Our target was an OsmC family peroxiredoxin from the Terrabacteria group. The site lay mainly on helices, where leucines, an isoleucine and a phenylalanine sat alongside several arginines, and it also took in a loop near the N terminus.

Here is the target sequence: MSAPSRLRYEVRAELSAGGRAVVQAGSTAISFDASAEPESALPGPADLLAAALAACLSKNIERFSHILEFRYRRAMVRVEVERQQSPPRIARSHYVIQIDTEESDRRLELLHLNLRRHGTISNTLAASGELSGELTRWGDPSEPG

We began with this 81-residue minibinder: SKEKEEELFKLIEELENEHKEIMEEILKELGLDEDYDVSVLAYLFEDNEEIGEEVYLIKITLKHRKTGNEIIIYLIYRHQR

Computed backbone of the complex, before any changes:
């Protein structure tokens, strides 16, 4: 027997006049920009969507590491999303994943294939726009210095 | 290639649908079909190009509609290209 998975989610945002806002997600509070201004030091809705994709990929890397017996030490996930103005929506999303691992290149390819097939947020974004991405070994082609 | 990936995803979908239908039939025979939701995911676990064999891990999840408790069944499926 295993712990039940979640199929339903609820978050709550509270905002003050002027557009400062906090969203409660689980036990965590995330400050975000709900202002009418085009620029802010806080993340806006598109940033939060990109963060959701990054989180989805991160969680599935860990989940699939158990399912595929894929060993890794750490991973980095970078996500960019591109908004279109008319009609307003996210037109394109692109991710870059770098994984620090001793697993073979073929095993990286299999991990990436499963990530492309089985991601909830990624499948949602792919249904409404373009989704692309890359997965490479940490340090390829440039090593930190 | 894109063509190989599309064929692979089509096979994965077929495996998922076939196992889901079988599990739903089993639940119906046991009188449990109104108690559990069935979901199935197939993962490509191993791909040996030398012999043309693919190994899939089939994860079948039965989730109790009232309690949320889950029963998980894992199966291995070998596909020879």
């Amino acid at each position: 027997m295993s712990a039940p998975s979640r199929l339903r989610y609820e978050v709550r945002a509270e905002l003050s006049a002027g557009g400062r806002a906090v969203v409660q997600a689980g036990s965590t509070a995330i400050s975000f920009d709900a202002s009418a201004e085009p620029e802010s030091a806080l993340p806006g809705p598109a940033d939060l969507l990109a963060a959701a994709l990054a989180a989805c990929l991160s969680k599935n890397i860990e989940r699939f590491s158990h399912i595929l017996e894929f060993r890794y030490r750490r991973a980095m996930v970078r996500v960019e999303v591109e908004r279109q103005q008319s009609p307003p929506r996210i037109a394109r999303s692109h991710y870059v994943i770098q994984i620090d691992t001793e697993e073979s290149d073929r095993r990286l390819e299999l991990l990436h294939l499963n990530l492309r097939r089985h991601g909830t947020i990624s499948n949602t974004l792919a249904a409404s726009g373009e989704l692309s991405g890359e997965l490479t070994r940490w340090g390829d082609p440039s090593e930190p210095g | 290639s894109k063509e190989k990936e599309e064929e692979l995803f089509k096979l994965i979908e077929e495996l998922e649908n076939e196992h889901k239908e079988i599990m739903e039939e089993i639940l119906k025979e046991l009188g449990l079909d109104e108690d559990y939701d069935v979901s199935v995911l197939a993962y490509l676990f191993e791909d040996n190009e030398e012999i043309g064999e693919e190994v899939y891990l089939i994860k079948i999840t039965l989730k109790h509609r009232k309690t949320g408790n889950e029963i998980i069944i894992y199966l291995i499926y070998r596909h020879q290209r």

The binder's first helix faced target L113, R116 and R117, while its first strand ran past target H118, N114, F64 and L68. All the structures and binding effects I describe were computed, and none was measured. Each round mutated the best binder so far, which I'll call the working design.

Round 1 paired E16Y, in the first helix, with A42N, in the first strand. The predicted interaction lost a great deal of strength against the starting design. E16 had formed a salt bridge with target R117, and the backbone of A42 had hydrogen-bonded to target H118. Losing the acid may have hurt, but the variant could not be placed reliably on the target, and either mutation could have been responsible. Both were dropped.

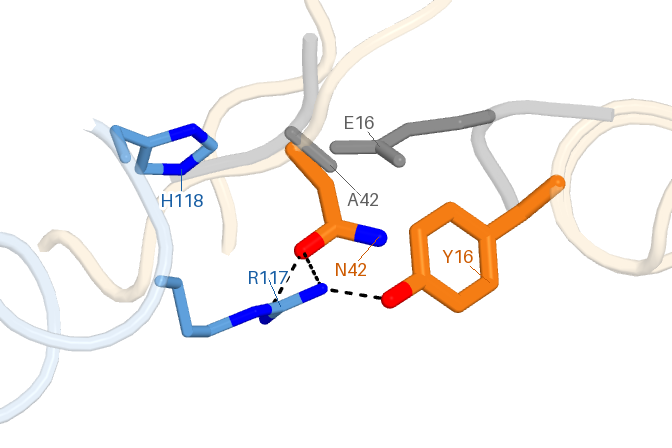
A42N and E16Y are shown with old side chains in gray, new ones in orange, and target R117 and H118 in blue. In every panel, a dashed line is a polar contact in that particular model; a bond that most other predictions lack is treated as absent in the text.

Round 2 combined E49R, in a loop, with L57M, in the second strand. I'd call the pair neutral for predicted binding. E49 had only grazed target R106, whereas the arginine lay against that like charge and formed a salt bridge with target E109, effects that may have cancelled. Position 57 lost its faint contact with target I67, and binder Y43 traded target N114 and H118 for L68. The working design stayed as it was.

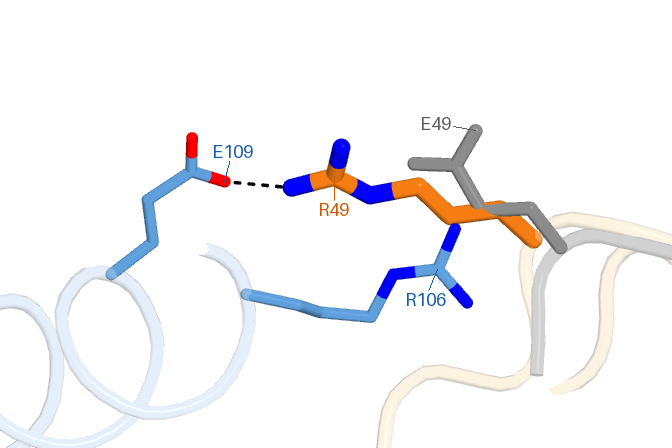
E49R is shown beside target R106 and E109.

Round 3 tried L41S in the first strand. Following this mutation, the modelled complex showed essentially unchanged binding. Leucine had rested against target H118, and the small, polar serine hardly reached it, so that contact apparently contributed little in this design. The leucine stayed.

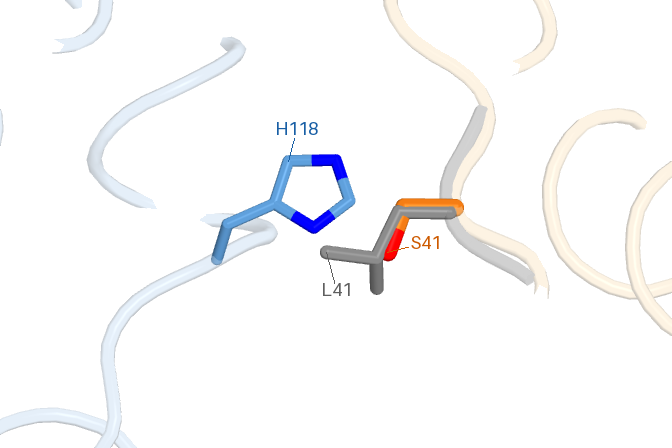
L41S is shown next to target H118.

Round 4 made E5K in the first helix, and the predicted affinity declined. E5 had formed a salt bridge with target R116. The variant gave no dependable bound structure, but a lysine facing an arginine would plausibly turn attraction into repulsion. The glutamate was kept.

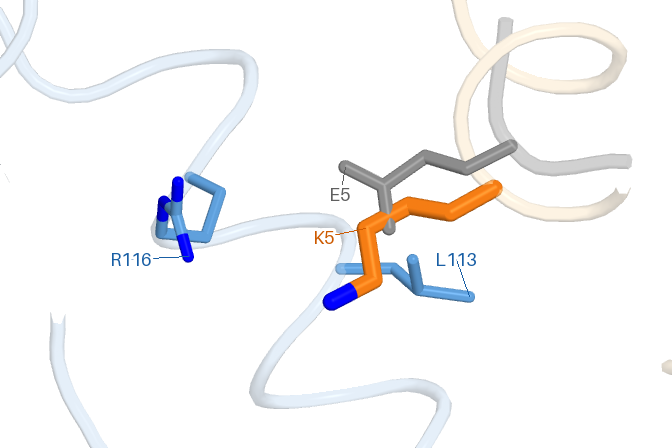
E5K appears with target L113 and R116.

Round 5 brought Y43A in the first strand and K63R in the second. In the prediction, this variant bound more strongly than the working design, and it took over that role. The tyrosine had contacted target F64, I67, N114 and H118; alanine kept only F64, which binder L41 now reached too. Binder K63 had touched target L7 and hydrogen-bonded to the backbone of target S5, whereas its replacement sat near the like charge of target R6. Removing the bulky ring may have let the strand settle differently, though neither mutation was tested alone.

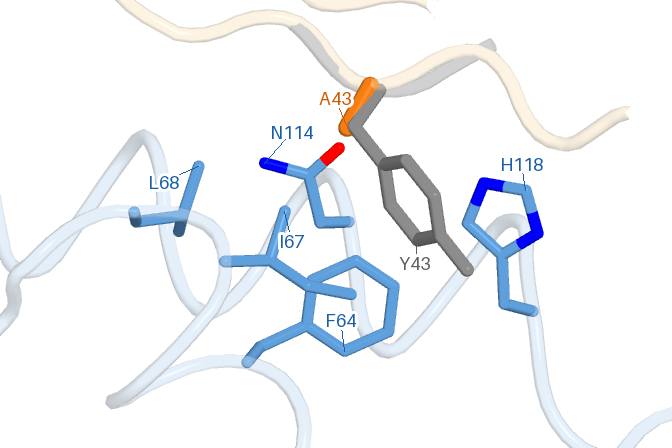
Y43A is shown among target F64, I67, L68, N114 and H118.

Round 6 put E5R in the helix and F45L in the first strand. The computed interaction lost strength against the new working design. Position 5 exchanged its salt bridge for a positive charge close to target R116. F45 had nestled against target L68, while leucine only brushed that residue and target I67, R107 and L110. Repulsion and looser packing could both have contributed, and neither mutation was kept.

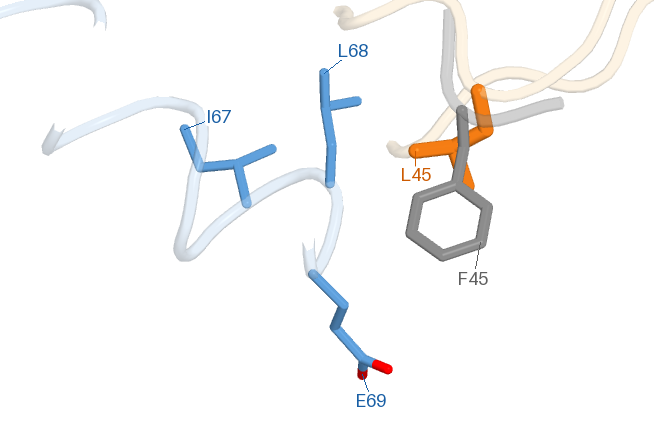
F45L appears with target I67, L68 and E69.

Round 7 tested L41F alone. I'd call it a loser for predicted binding. The leucine had lain against target F64 and H118, and the ring added target R63 and I67. Those extra contacts don't explain the loss, although a rigid aromatic group may have fitted the space less comfortably. Leucine remained.

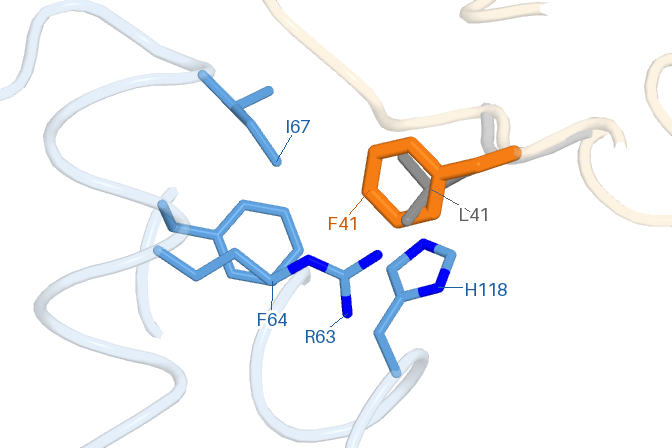
L41F is shown among target R63, F64, I67 and H118.

Round 8 introduced F9N in the helix and L41N in the first strand. Afterward, the complex showed severely impaired binding in the prediction. F9 had packed against target L113, R116 and R117, and L41 against target F64 and H118. No trustworthy arrangement emerged, so I can only infer that short, polar amides were poor substitutes at one or both hydrophobic positions. The pair was discarded.

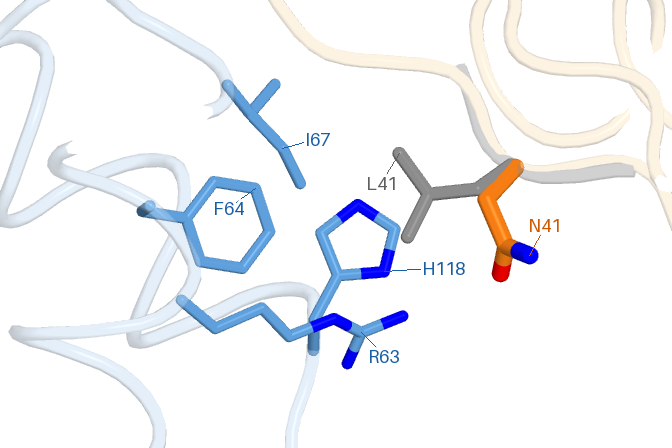
L41N is shown with target R63, F64, I67 and H118, with the variant laid onto the earlier design's pose.

Round 9 combined F9M with E46M in the first strand. For this variant, the computed affinity fell sharply. E46 had only skimmed target L110, so I suspect the loss of the well-packed F9 ring. However, the mutations came together and the variant's placement was uncertain, which left the cause open. Neither went forward.

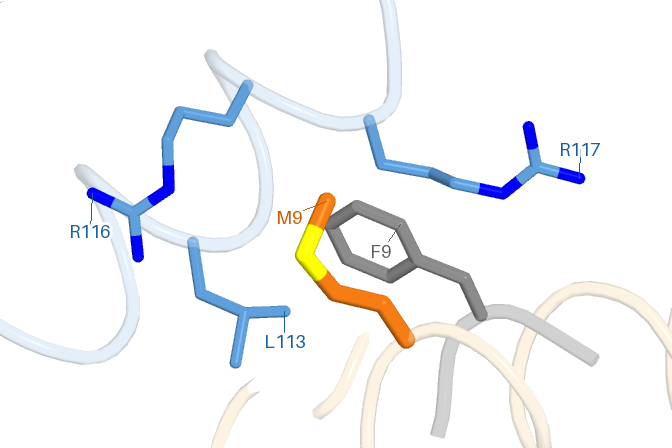
F9M appears with target L113, R116 and R117.

Round 10 returned to E5K, now with N48L in the first strand. This variant was predicted to bind less strongly than the working design, and was set aside. Position 48 made no lasting target contact before or after. The lysine leaned on target L113 but put positive charge near target R116, where the salt bridge had been, and binder L44 lost touch with L113. That fitted the charge argument from round 4.

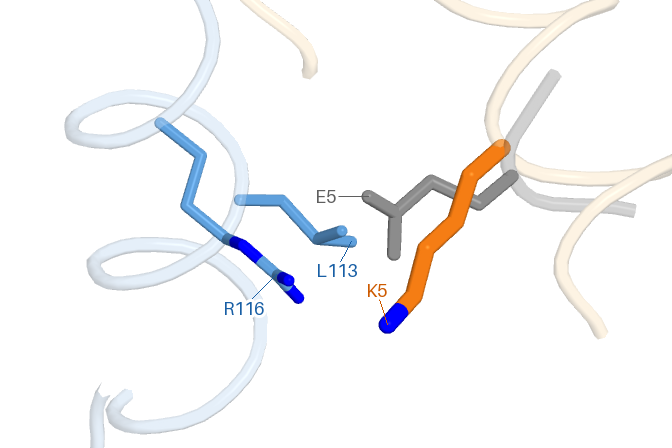
E5K is shown beside target L113 and R116.

Round 11 made the loop mutation E49S. The modelled interaction kept roughly the strength of the working design. The glutamate's glancing contact with target R106 disappeared, suggesting that this opposite charge had been too peripheral to matter much. The serine was not adopted.

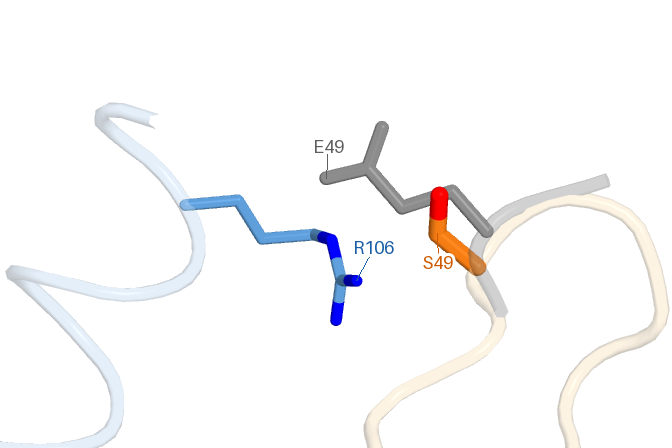
E49S is shown with target R106.

Round 12 paired F9Y with A43L. On predicted binding, I'd call that a draw. Tyrosine kept the ring's contacts and added a hydrogen bond to target R116, while leucine reached beyond target F64 to I67, L68, N114 and H118. The richer interface brought no net benefit, possibly because one mutation offset the other, and the working design stood.

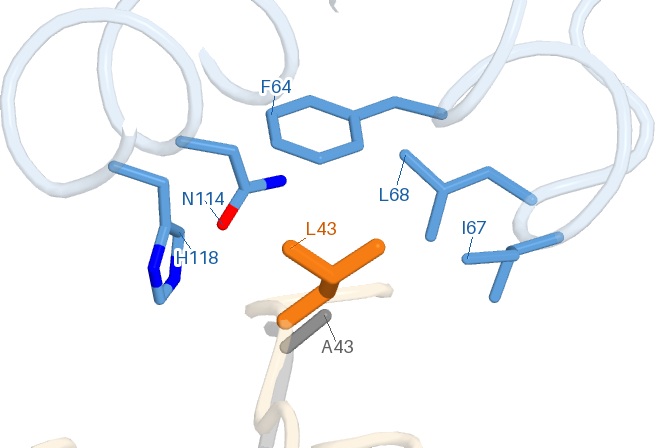
A43L appears among target F64, I67, L68, N114 and H118.

Round 13 enlarged two helix neighbors through L8F and F9W. With both in place, the modelled complex showed about the same binding. Position 8 went from scarcely meeting target L113 to resting on it and target R117. Tryptophan held on to target R116 and R117 but lost L113, as did binder L44. The packing seemed mostly to have been redistributed, and neither mutation was retained.

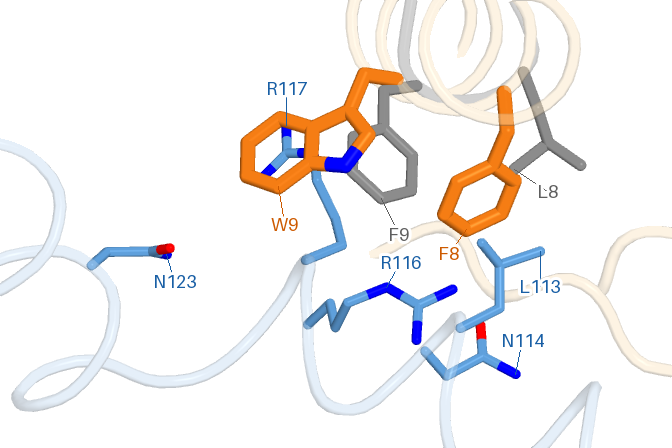
F9W and L8F are shown with target L113, N114, R116, R117 and N123.

Round 14 made the single helix mutation I12M, and the predicted affinity improved. Both side chains lay against target R117, so the contacts alone don't account for the gain. Perhaps the flexible, unbranched methionine followed the arginine's hydrocarbon stem more closely, or suited the helix better. M12 joined the working design.

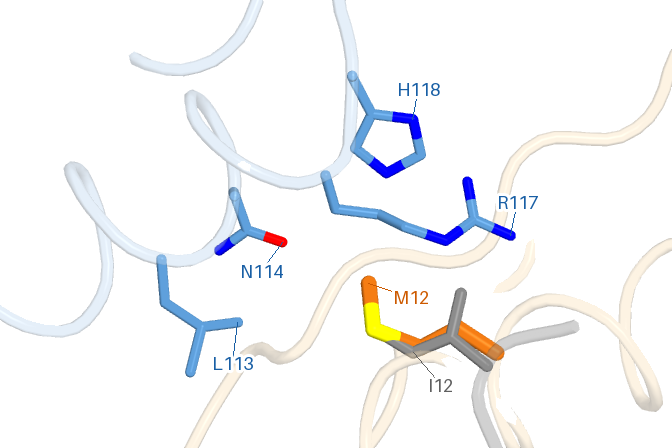
I12M appears with target L113, N114, R117 and H118.

Round 15 combined F9Y with F45I. The variant seemed, as modelled, to bind less strongly than the working design. Tyrosine hydrogen-bonded to target R116 but no longer packed against it, while isoleucine preserved the contact with target L68. Binder R63 also slipped away from target S5. Trading packing for a hydrogen bond may have been a poor exchange, but I can't isolate that effect. The pair was dropped.

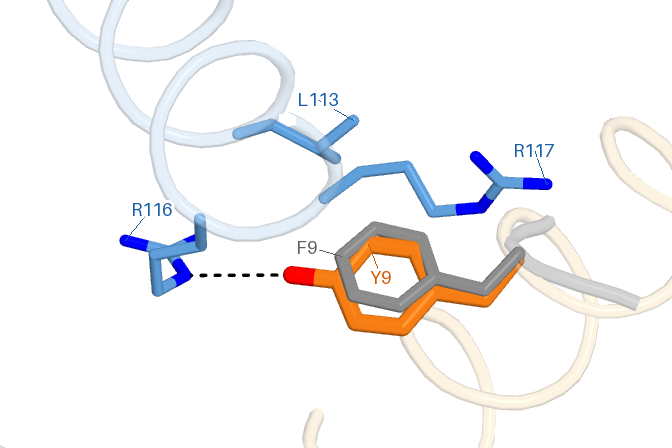
F9Y is shown beside target L113, R116 and R117.

Round 16 tried F9M with R63L in the binder's second strand. The predicted interaction was far weaker than the working design's, and both mutations were rejected. Position 63 still touched target S5. Methionine kept target R116 and R117 but lost L113, which binder L8 and M12 now contacted. Taken with round 9, this suggested that a flexible chain could not replace the ring at position 9, although F9M was never tested alone.

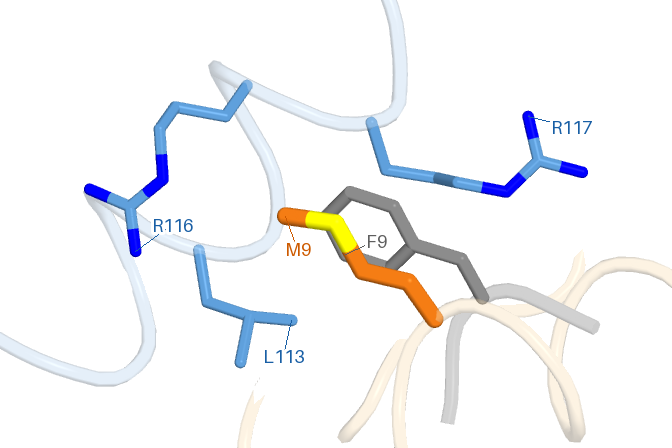
F9M is shown next to target L113, R116 and R117.

Round 17 paired F45I with K59I in the second strand. I'd call this one a winner for predicted binding, and both mutations were carried forward. Position 45 again kept its hold on target L68. K59 had made no consistent contact, whereas I59 settled against target I67, taking over from binder L57. A hydrophobic side chain plausibly suited that nonpolar patch better than lysine, but the credit belonged to the pair.

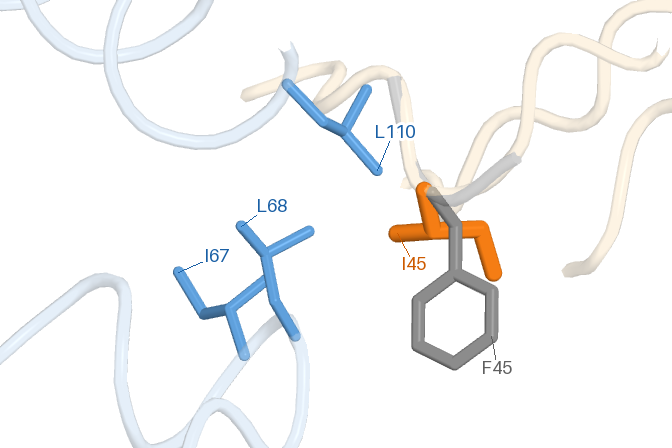
F45I appears with target I67, L68 and L110.

Round 18 made L8I in the helix. Following it, the complex showed improved binding in the prediction. Leucine had been at the very edge of contact with target L113, and isoleucine packed against it. Since the two are isomers, the gain probably came from shape, with the branch moved closer to the backbone. I8 entered the working design.

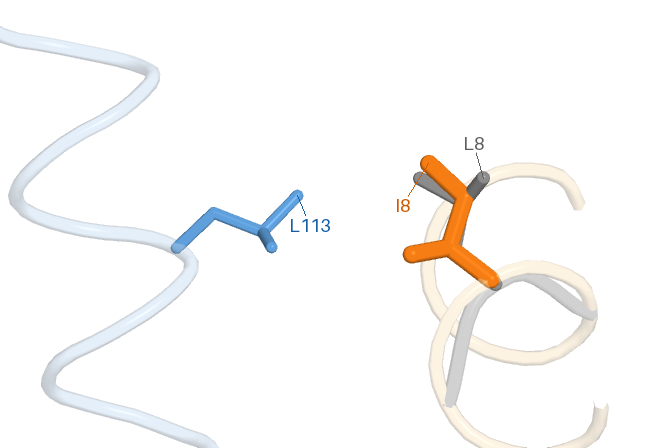
L8I is shown beside target L113.

Round 19 combined F9Y with N48Q, and the expected affinity declined. Once more, tyrosine exchanged packing against target R116 for a hydrogen bond to it. Position 48 lost a marginal contact with target R106. The resemblance to round 15 pointed toward the tyrosine, which had kept that packing in the neutral round 12, but it always had a companion mutation. The working design was left alone.

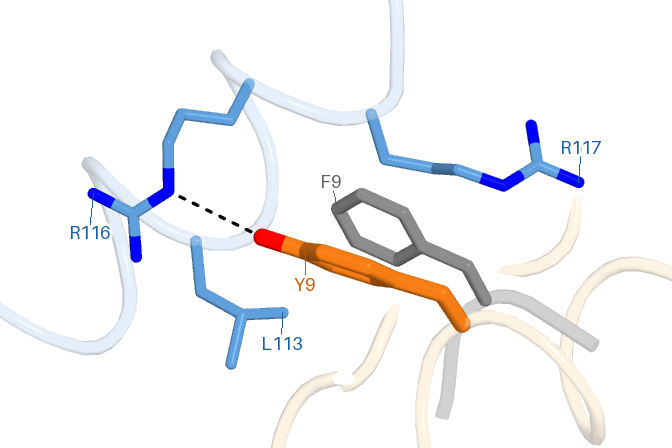
F9Y appears with target L113, R116 and R117.

The best design overall was therefore the one from round 18. It carried L8I, I12M, Y43A, F45I, K59I and K63R, had a confidently modelled interface, and was predicted to bind far better than the start.

Here is its sequence: SKEKEEEIFKLMEELENEHKEIMEEILKELGLDEDYDVSVLAALIEDNEEIGEEVYLIIITLRHRKTGNEIIIYLIYRHQR

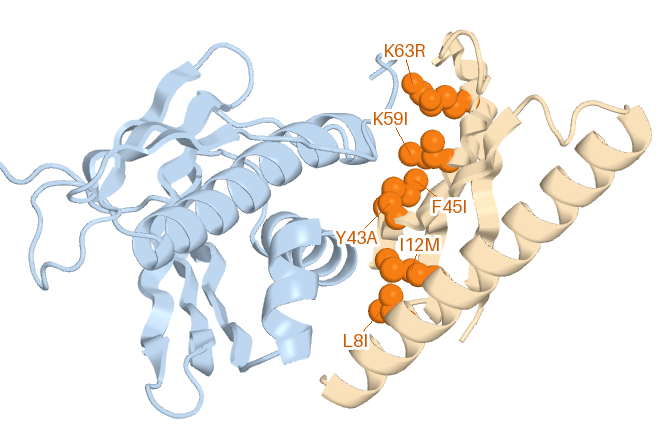
The whole final complex is shown with the target in pale blue, the binder in pale orange, and side chains that differ from the start as orange spheres.

So what did this target want? Along the binder's helix, the predictions favored glutamates at positions 5 and 16, opposite target R116 and R117, with hydrophobic side chains between them: isoleucine at 8 against target L113, methionine at 12 against target R117, and phenylalanine at 9 spanning all three.

On the binder's strands, the favored design used the backbone at 42, 44 and 47 to hydrogen-bond with target H118, N114 and R106. Aliphatic side chains supplied the packing: L41 on target F64 and H118, L44 on target L110 and L113, I45 on target L68, and I59 on target I67. A small alanine sufficed at 43, and changes at loop position 49 made little difference.

The predictions argued against a positive charge at binder position 5 and phenylalanine at 41. Less directly, since the evidence came from paired mutations, they also disfavored losing the ring at 9 or the acid at 16. Overall, they favored complementary charges and well-fitting hydrophobic side chains over added bulk.